A phenylalanine on a helix of the target lies in the middle of this binding site, flanked by small residues, aliphatic side chains and scattered charges. The target is a bacterial DSBA-like thioredoxin domain-containing protein, possibly a single domain of it, and the binder is a 69-residue minibinder that meets it with its second and third helices. All structures and effects on binding were computed from modelled interfaces, and none was measured.

Target sequence: MEVDSVLDIAVNKVFTIYQKARARDFIDLYFIIKKYKFNLEDLIKKAKIKFDWHIDSIQLGSQFFKAQGVKDFPRMIVKEGRKGWQKFFLDEAKALEKKILN

Starting binder: MPMSRRKQRKIKRKAKKVVDSGLSIEMKLAELLELYKIARSYPPSDPKTKEVIRLLKKNLRSAQKELDQ

Every edit was made to the binder, each round beginning from the running best.

## Round 1: positions 34 and 64

Glu34 was changed to Asp and Gln64 to Asn. Glu34 had hydrogen-bonded to target Gln59 and Ser62 and formed a salt bridge with Lys66, while Gln64 had rested against target Glu97. The pair appeared highly beneficial to predicted binding and became the running best.

Asp34 kept the links to Ser62 and Lys66, Asn64 hydrogen-bonded to Glu97, and binder Lys37 gained a salt bridge with target Asp56. Shorter side chains may have let the helices settle better, though neither edit was tested alone.

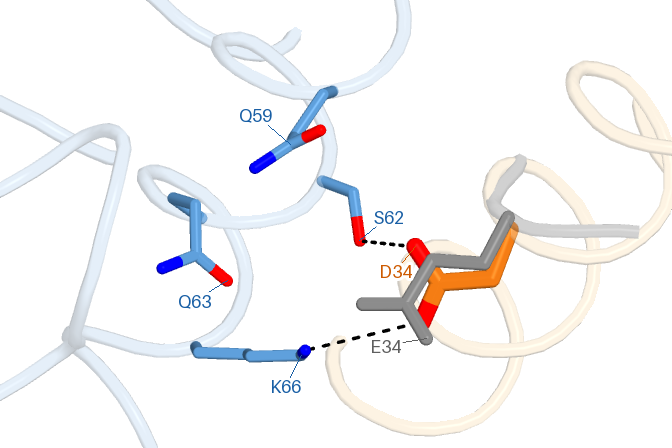
Glu34 to Asp beside target Gln59, Ser62 and Lys66, with the old side chain in gray, the new one in orange and target residues in blue. Throughout, dashed lines are the polar contacts of just the one model drawn; the description keeps to bonds found in a majority of the models.

## Round 2: positions 26, 40, 64 and 68

The edits were Glu26 to Pro, Arg40 to Lys, Asn64 to Met and Asp68 to Asn. On the target, Glu26 had touched Gln68, Arg40 had grazed Ile58, Asn64 had hydrogen-bonded to Glu97, and Asp68 had paired with Lys94. In this variant the binder's predicted hold was stronger, and all four edits were carried forward.

Pro26 reached target Leu90 as well as Gln68, and Met64 lay against Lys94 and Leu101. Asn68 hydrogen-bonded to Lys94, while Lys40 made no lasting contact. Added nonpolar packing plausibly outweighed the lost salt bridge.

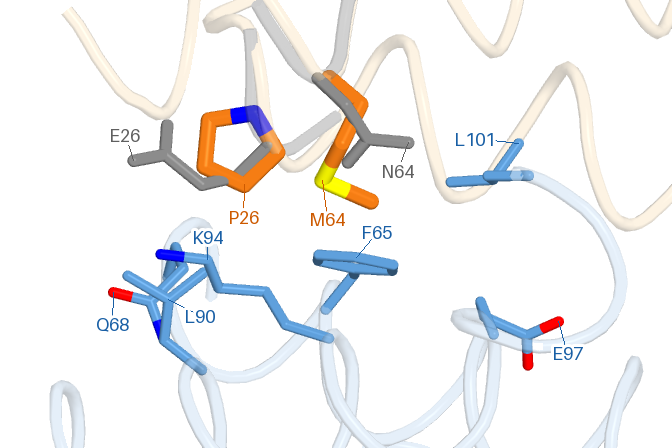
Glu26 to Pro and Asn64 to Met, with target Gln68, Leu90, Lys94, Glu97 and Leu101.

## Round 3: position 26

Pro26, which sat against target Gln68 and Leu90, was returned to Glu. This yielded a binder predicted to grip the target less firmly than the running best, so Pro26 stayed.

Glu26 touched target Phe65 and Gln68 but missed Leu90, and binder Met27 and Met64 lost their respective contacts with target Gly69 and Leu101. A compact, uncharged ring probably suits this partly nonpolar spot better than a flexible acid.

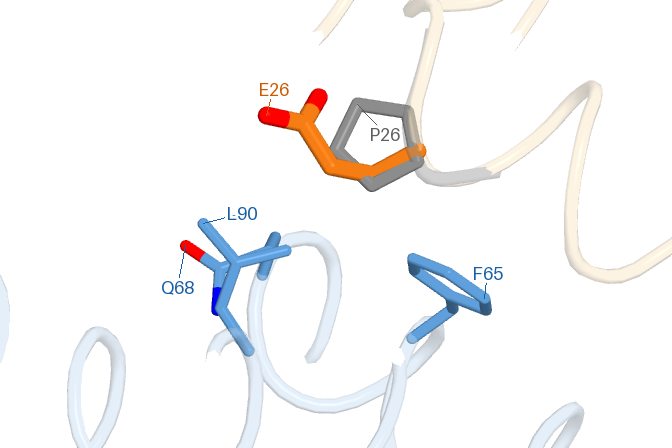
Pro26 to Glu near target Phe65, Gln68 and Leu90.

## Round 4: positions 67 and 68

Leu67 was changed to Gln and Asn68 to Glu. Leu67 had packed against target Leu90 and Lys94, and Asn68 had hydrogen-bonded to that lysine. The computed verdict was greatly reduced binding, and the pair was dropped.

No reliable bound arrangement emerged. Losing the leucine's nonpolar cover is a likely cause, since an acid at position 68 had been workable earlier, but the edits were not separated.

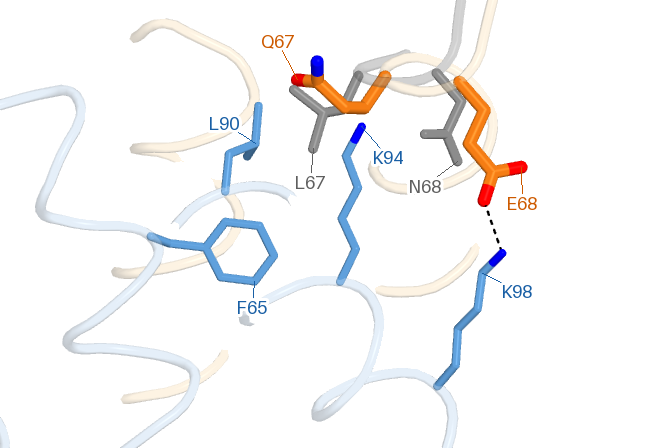
Leu67 to Gln and Asn68 to Glu, with target Leu90 and Lys94.

## Round 5: positions 26, 27, 30 and 60

This round combined Pro26 to Glu, Met27 to Glu, Ala30 to Pro and Leu60 to Ile. On the target, Pro26 had touched Gln68 and Leu90, Met27 had touched Lys66 and Gly69, and Leu60 had touched Leu101. Ala30 had nestled against Ser62 and Lys66, its backbone hydrogen-bonded to the serine. The set appeared severely detrimental to predicted binding and was discarded.

The complex could not be modelled with confidence. Proline lacks a backbone amide hydrogen, so at position 30 it may have distorted the helix, adding to the known cost of Glu26.

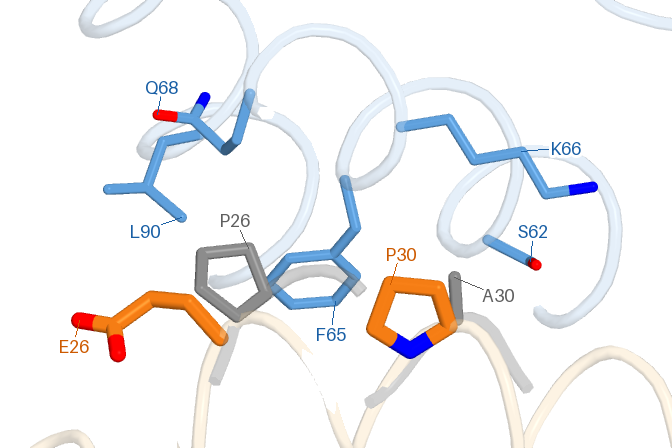
Ala30 to Pro and Pro26 to Glu, with target Ser62, Phe65, Lys66, Gln68 and Leu90.

## Round 6: positions 30 and 61

Ala30, tucked against target Ser62 and Lys66, became Leu, and Arg61, resting on target Leu101, became Gln. In this variant the modelled hold was much weaker, and neither edit was kept.

The binder's placement was uncertain. Leucine may be too large where the helices approach so closely, although the loss of the arginine could also have mattered.

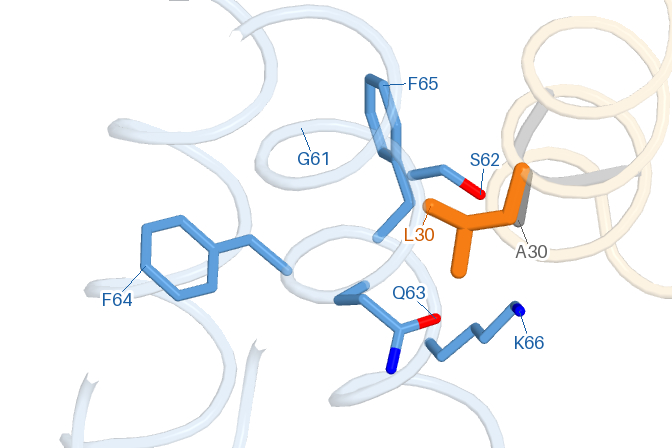
Ala30 to Leu, laid onto the earlier design's pose, beside target Ser62, Phe65 and Lys66.

## Round 7: positions 7, 26, 36 and 48

The edits were Lys7 to Met, Pro26 to Glu, Tyr36 to Phe and Lys48 to Arg. Neither lysine had a steady partner on the target, whereas Pro26 had met Gln68 and Leu90, and Tyr36 had met Ile58 and Ile100. The resulting binder was predicted to grip less firmly than the running best and was set aside.

Phe36 kept both isoleucine contacts, and Met7 and Arg48 stayed clear of the target. Glu26 again missed Leu90, which, given round 3, could account for the decline by itself.

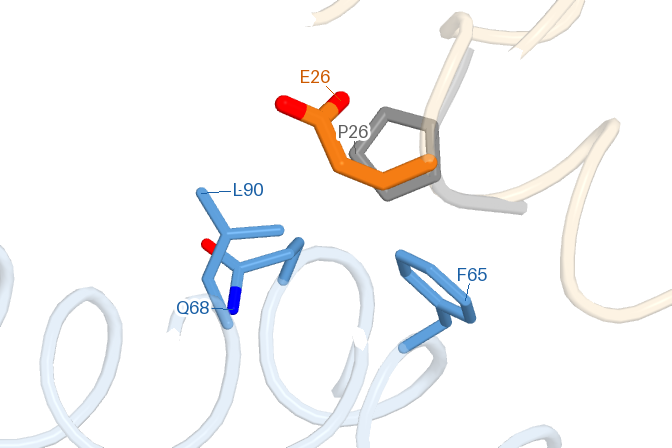
Pro26 to Glu, with target Phe65, Gln68 and Leu90.

## Round 8: positions 29, 30, 67 and 68

Leu29 was changed to Tyr, Ala30 to Lys, Leu67 to Met and Asn68 to Leu. On the target, Leu29 had touched Phe65, Ala30 had touched Ser62 and Lys66, Leu67 had touched Leu90 and Lys94, and Asn68 had hydrogen-bonded to Lys94. The verdict was sharply reduced predicted binding, leaving the running best in place.

No dependable pose was found. Lys30 would put bulk and positive charge beside target Lys66, and Leu68 cannot hydrogen-bond through its side chain, but the blame cannot be divided.

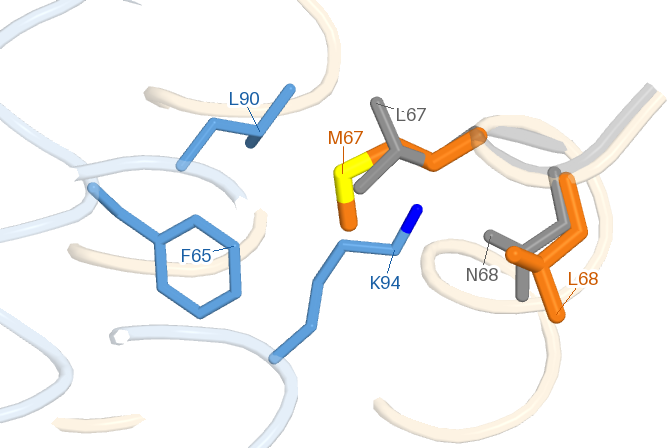
Asn68 to Leu and Leu67 to Met, laid onto the earlier design's pose, with target Phe65, Leu90 and Lys94.

## Round 9: positions 27, 33, 36 and 67

This round tried Met27 to His, Leu33 to Arg, Tyr36 to Val and Leu67 to Tyr. Leu33 had sat centrally among target Ile58, Ser62, Phe65 and Glu97. Met27 had met target Lys66 and Gly69, Tyr36 had met Ile58 and Ile100, and Leu67 had met Leu90 and Lys94. The edits appeared very damaging to modelled binding and were not retained.

The model gave no trustworthy interface. Burying an arginine in the largely nonpolar center is one plausible cause.

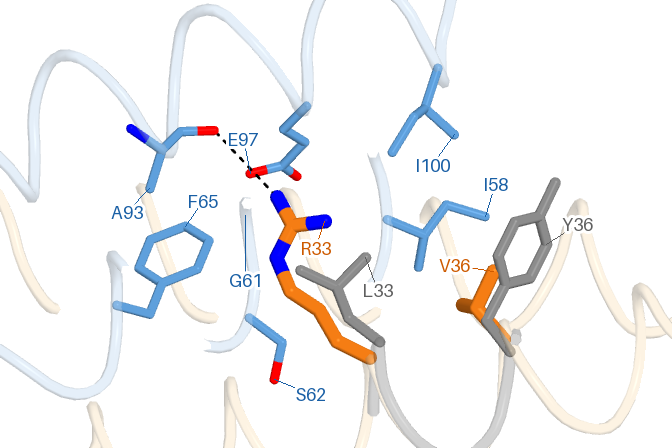
Leu33 to Arg and Tyr36 to Val, with target Ile58, Phe65, Glu97 and Ile100.

## Round 10: position 30

The only edit was Ala30 to Ser, at the point of close approach to target Ser62 and Lys66. In this variant the predicted hold was far weaker, so alanine remained.

A single added hydroxyl left the binding pose unresolved. The spot probably tolerates little extra volume or polarity, and serine also favors helices less than alanine does. That reading fits the earlier variants carrying Pro, Leu or Lys here.

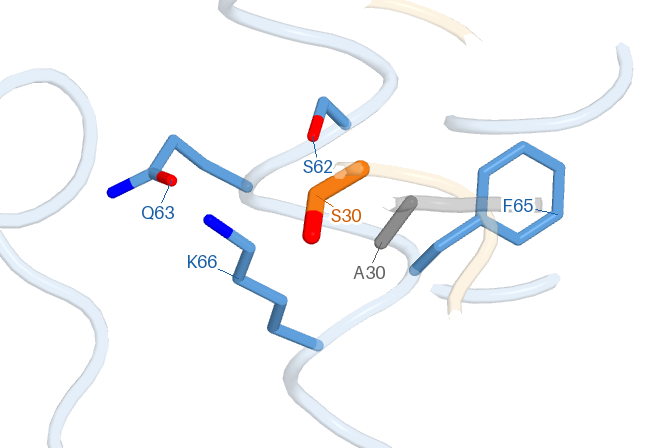
Ala30 to Ser, laid onto the earlier design's pose, with target Ser62, Phe65 and Lys66.

## Round 11: positions 27, 29, 36 and 57

The edits were Met27 to Leu, Leu29 to Trp, Tyr36 to Arg and Lys57 to Arg. On the target, Met27 had contacted Lys66 and Gly69, Leu29 had contacted Phe65, Tyr36 had contacted Ile58 and Ile100, and Lys57 had just brushed Ile100. They yielded a binder expected to grip much less firmly than the running best, and it was dropped.

Its position on the target was unclear. Trp29 may have crowded the phenylalanine, and Arg36 would have brought charge to a nonpolar patch.

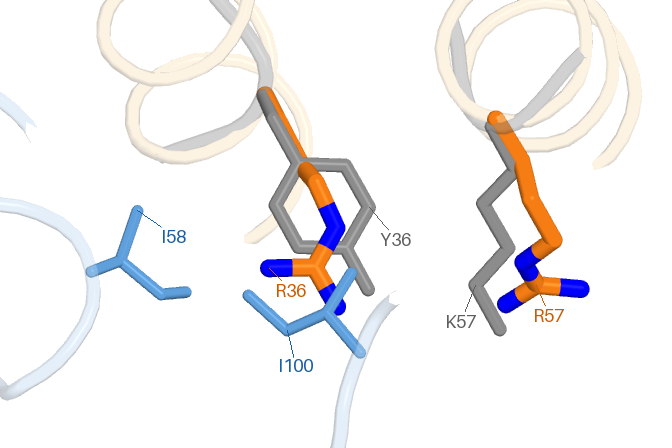
Tyr36 to Arg and Lys57 to Arg, laid onto the earlier design's pose, with target Ile58 and Ile100.

## Round 12: positions 29, 36, 57 and 60

Leu29 became Val, Tyr36 became His, Lys57 became Leu and Leu60 became Ile. Their target partners had been Phe65 for Leu29, Ile58 and Ile100 for Tyr36, marginally Ile100 for Lys57, and Leu101 for Leu60. The computed verdict was heavily reduced binding, and nothing was carried forward.

No convincing complex formed in the model. Valine and isoleucine branch near the backbone and may fit these helical positions poorly, while histidine offers the target's isoleucines a more polar ring.

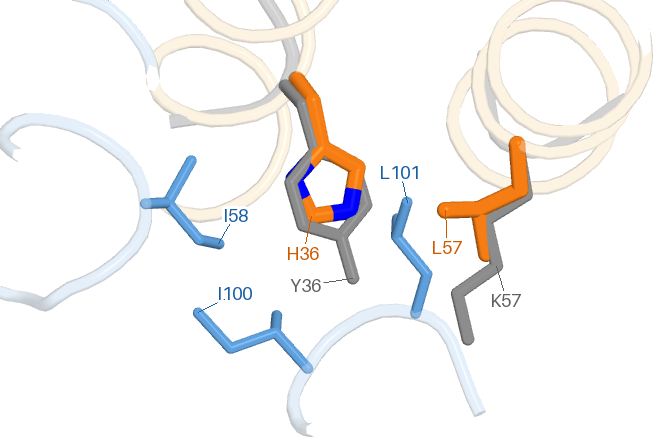
Tyr36 to His and Lys57 to Leu, with target Ile58, Ile100 and Leu101.

## Round 13: position 64

Met64, which lay against target Lys94 and Leu101, was changed to His. The edit appeared roughly inconsequential for predicted binding, and the running best kept Met.

His64 packed against target Lys94 and Glu97 and hydrogen-bonded to the glutamate, but no longer reached Leu101. The polar gain seems to have offset the nonpolar loss at a position with both kinds of neighbor.

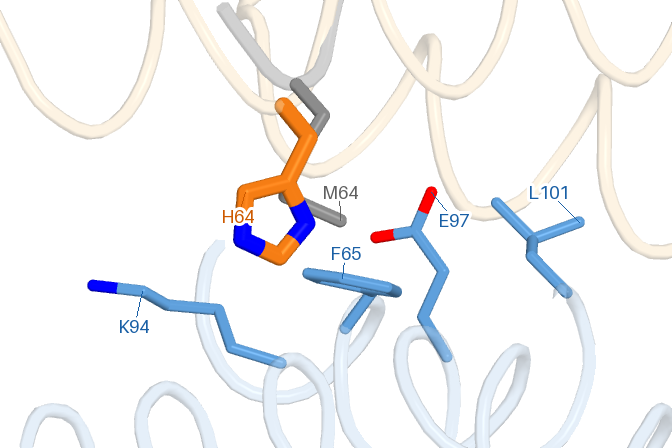
Met64 to His among target Lys94, Glu97 and Leu101.

## Round 14: position 31

Glu31, which had no persistent contact with the target, was changed to Tyr. In this variant the computed hold was much weaker, and Glu31 stayed.

Tyr31 leaned on target Lys66 and binder Met64 picked up target Phe65, while binder Leu67 lost target Leu90. These shifts do not readily explain so large a drop. The glutamate may have offered longer-range attraction to Lys66.

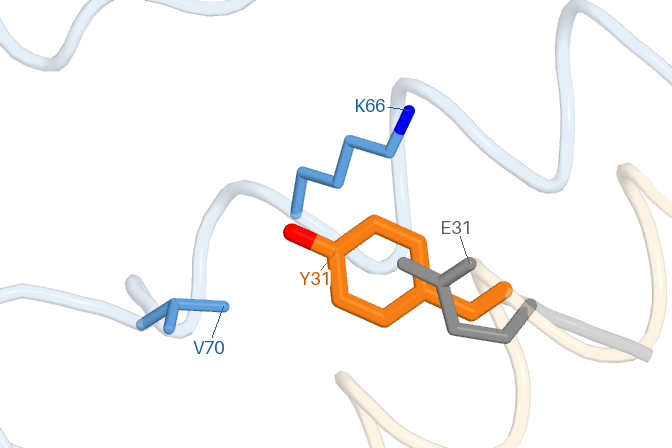
Glu31 to Tyr near target Lys66 and Val70.

## Round 15: positions 29, 30, 34 and 64

The edits were Leu29 to Trp, Ala30 to Gln, Asp34 to Ser and Met64 to Ala. On the target, Leu29 had touched Phe65, Ala30 and Asp34 had both engaged Ser62 and Lys66, and Met64 had touched Lys94 and Leu101. This gave a binder predicted to grip far less firmly than the running best, and it was discarded.

No pose could be assigned confidently. Enlarging Ala30 may have sufficed, and Ser34 could not have kept the salt bridge.

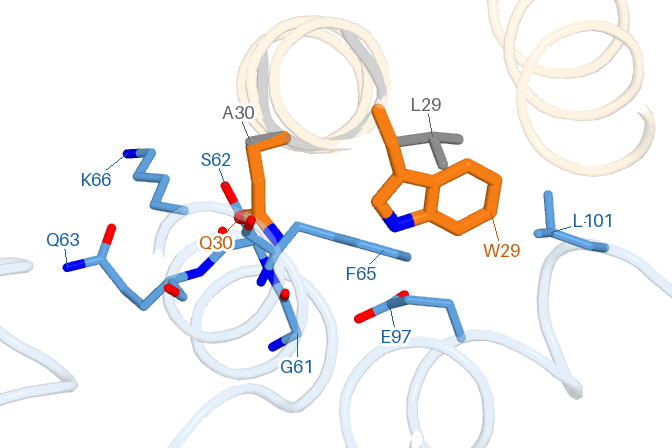
Leu29 to Trp and Ala30 to Gln, laid onto the earlier design's pose, with target Ser62, Phe65 and Lys66.

## Round 16: position 26

Pro26, in contact with target Gln68 and Leu90, was changed to Leu. The verdict was greatly reduced predicted binding, so proline was retained.

Unlike Glu, Leu here left no reliable pose, so nonpolar character alone was evidently not enough. Proline's compact shape and constrained backbone may be what counts, whereas a branched leucine may be harder to accommodate than a flexible glutamate.

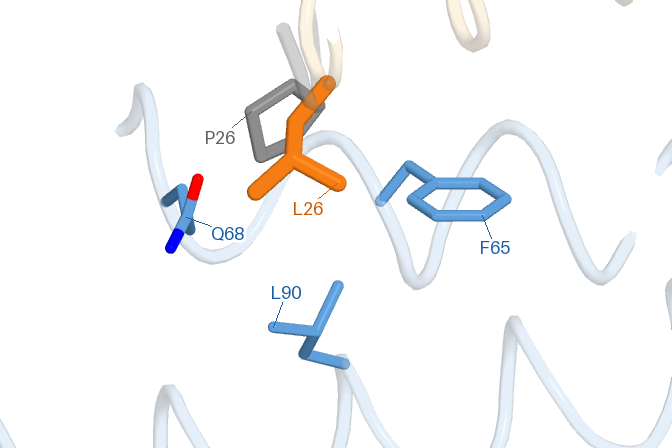
Pro26 to Leu beside target Phe65, Gln68 and Leu90.

## Round 17: positions 33 and 34

Leu33 was changed to His and Asp34 to Gln. Leu33 had packed among target Ile58, Ser62, Phe65 and Glu97, and Asp34 had bonded to Ser62 and Lys66. The pair appeared strongly detrimental to modelled binding and was dropped.

The bound arrangement was again uncertain. A polar ring in the center, the loss of the charge facing Lys66, or both could be responsible.

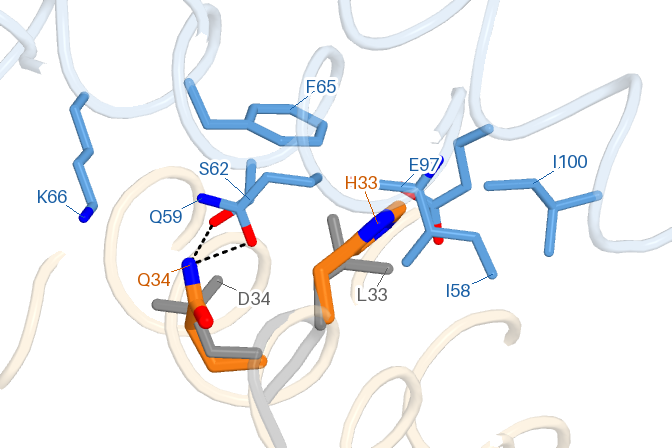
Leu33 to His and Asp34 to Gln, with target Ile58, Ser62, Phe65 and Lys66.

## Round 18: positions 33, 37, 67 and 68

This round combined Leu33 to Ile, Lys37 to Arg, Leu67 to Glu and Asn68 to Ser. Leu33 had occupied its central spot by target Ile58 and Phe65, and Lys37 had formed a salt bridge with target Asp56 and a hydrogen bond with Gln59. Leu67 had covered target Leu90 and Lys94, and Asn68 had bonded to Lys94. In this variant the predicted hold was far weaker, and the running best stood.

No credible interface emerged. Glu67 was the most drastic chemical change, placing an acid by Leu90, but the subtler edits may also have spoiled the fit.

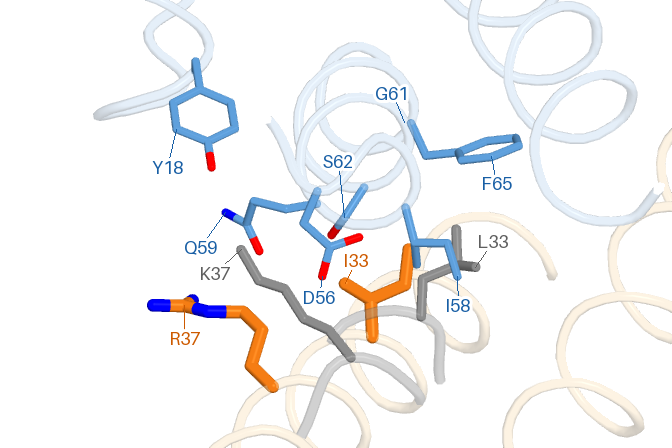
Leu33 to Ile and Lys37 to Arg, with target Asp56, Ile58, Gln59 and Phe65.

## Round 19: position 36

Tyr36, which rested on target Ile58 and Ile100, was changed to Leu. This yielded a binder predicted to grip the target more firmly than the running best, which it replaced.

Leu36 touched only Ile58, but its neighbors adjusted: binder Leu33 gained target Gly61, Lys40 gained Ile58 and Lys57 gained Leu101. Leu33 lost target Glu97, and Met64 lost Leu101. A smaller side chain that remained nonpolar probably allowed closer seating, though the variants with Val, His or Arg here carried too many other edits to test that idea.

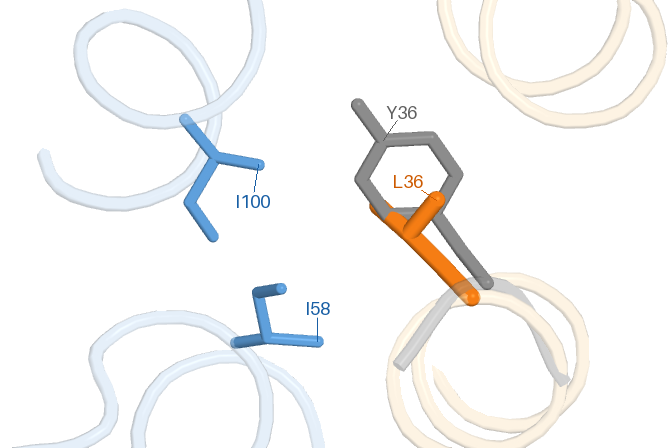
Tyr36 to Leu, with target Ile58 and Ile100.

## The resulting design

The best design overall came from round 19. It carried Pro26, Asp34, Leu36, Lys40, Met64 and Asn68, had a confidently modelled interface, and was predicted to bind far better than the starting binder.

Final binder: MPMSRRKQRKIKRKAKKVVDSGLSIPMKLAELLDLLKIAKSYPPSDPKTKEVIRLLKKNLRSAMKELNQ

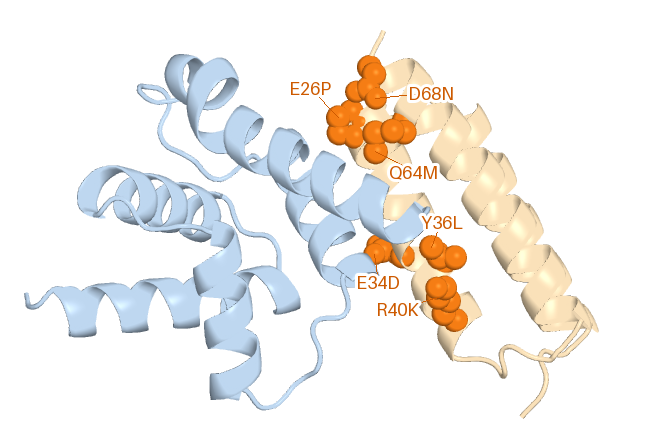
The final complex, with the target in pale blue, the binder in pale orange and side chains that differ from the start as orange spheres.

## What this target wants

The predictions favored a compact nonpolar face on the binder's second helix: Leu29 and Leu33 against target Phe65, Leu36 against Ile58, Pro26 by Gln68 and Leu90, and Ala30 close to Ser62. Single edits supported the choices at 26, 30 and 36, while the evidence for 29 and 33 came from contacts and combined edits.

Around that face, the favored designs placed an acid at binder position 34 for target Ser62 and Lys66, and a lysine at 37 for Asp56 and Gln59. On the third helix, binder Leu60 and Leu67 supplied packing against the target stretch from Lys94 to Leu101, Arg61 bonded to the backbone of Leu101, and Asn68 bonded to Lys94. Position 64 took Met or His about equally well.

The predictions disfavored even Ser in place of Ala30, Glu or Leu in place of Pro26, and Tyr in place of Glu31. Less certainly, they argued against aromatic bulk at 29 and against polar or charged side chains at 33, 36 and 67.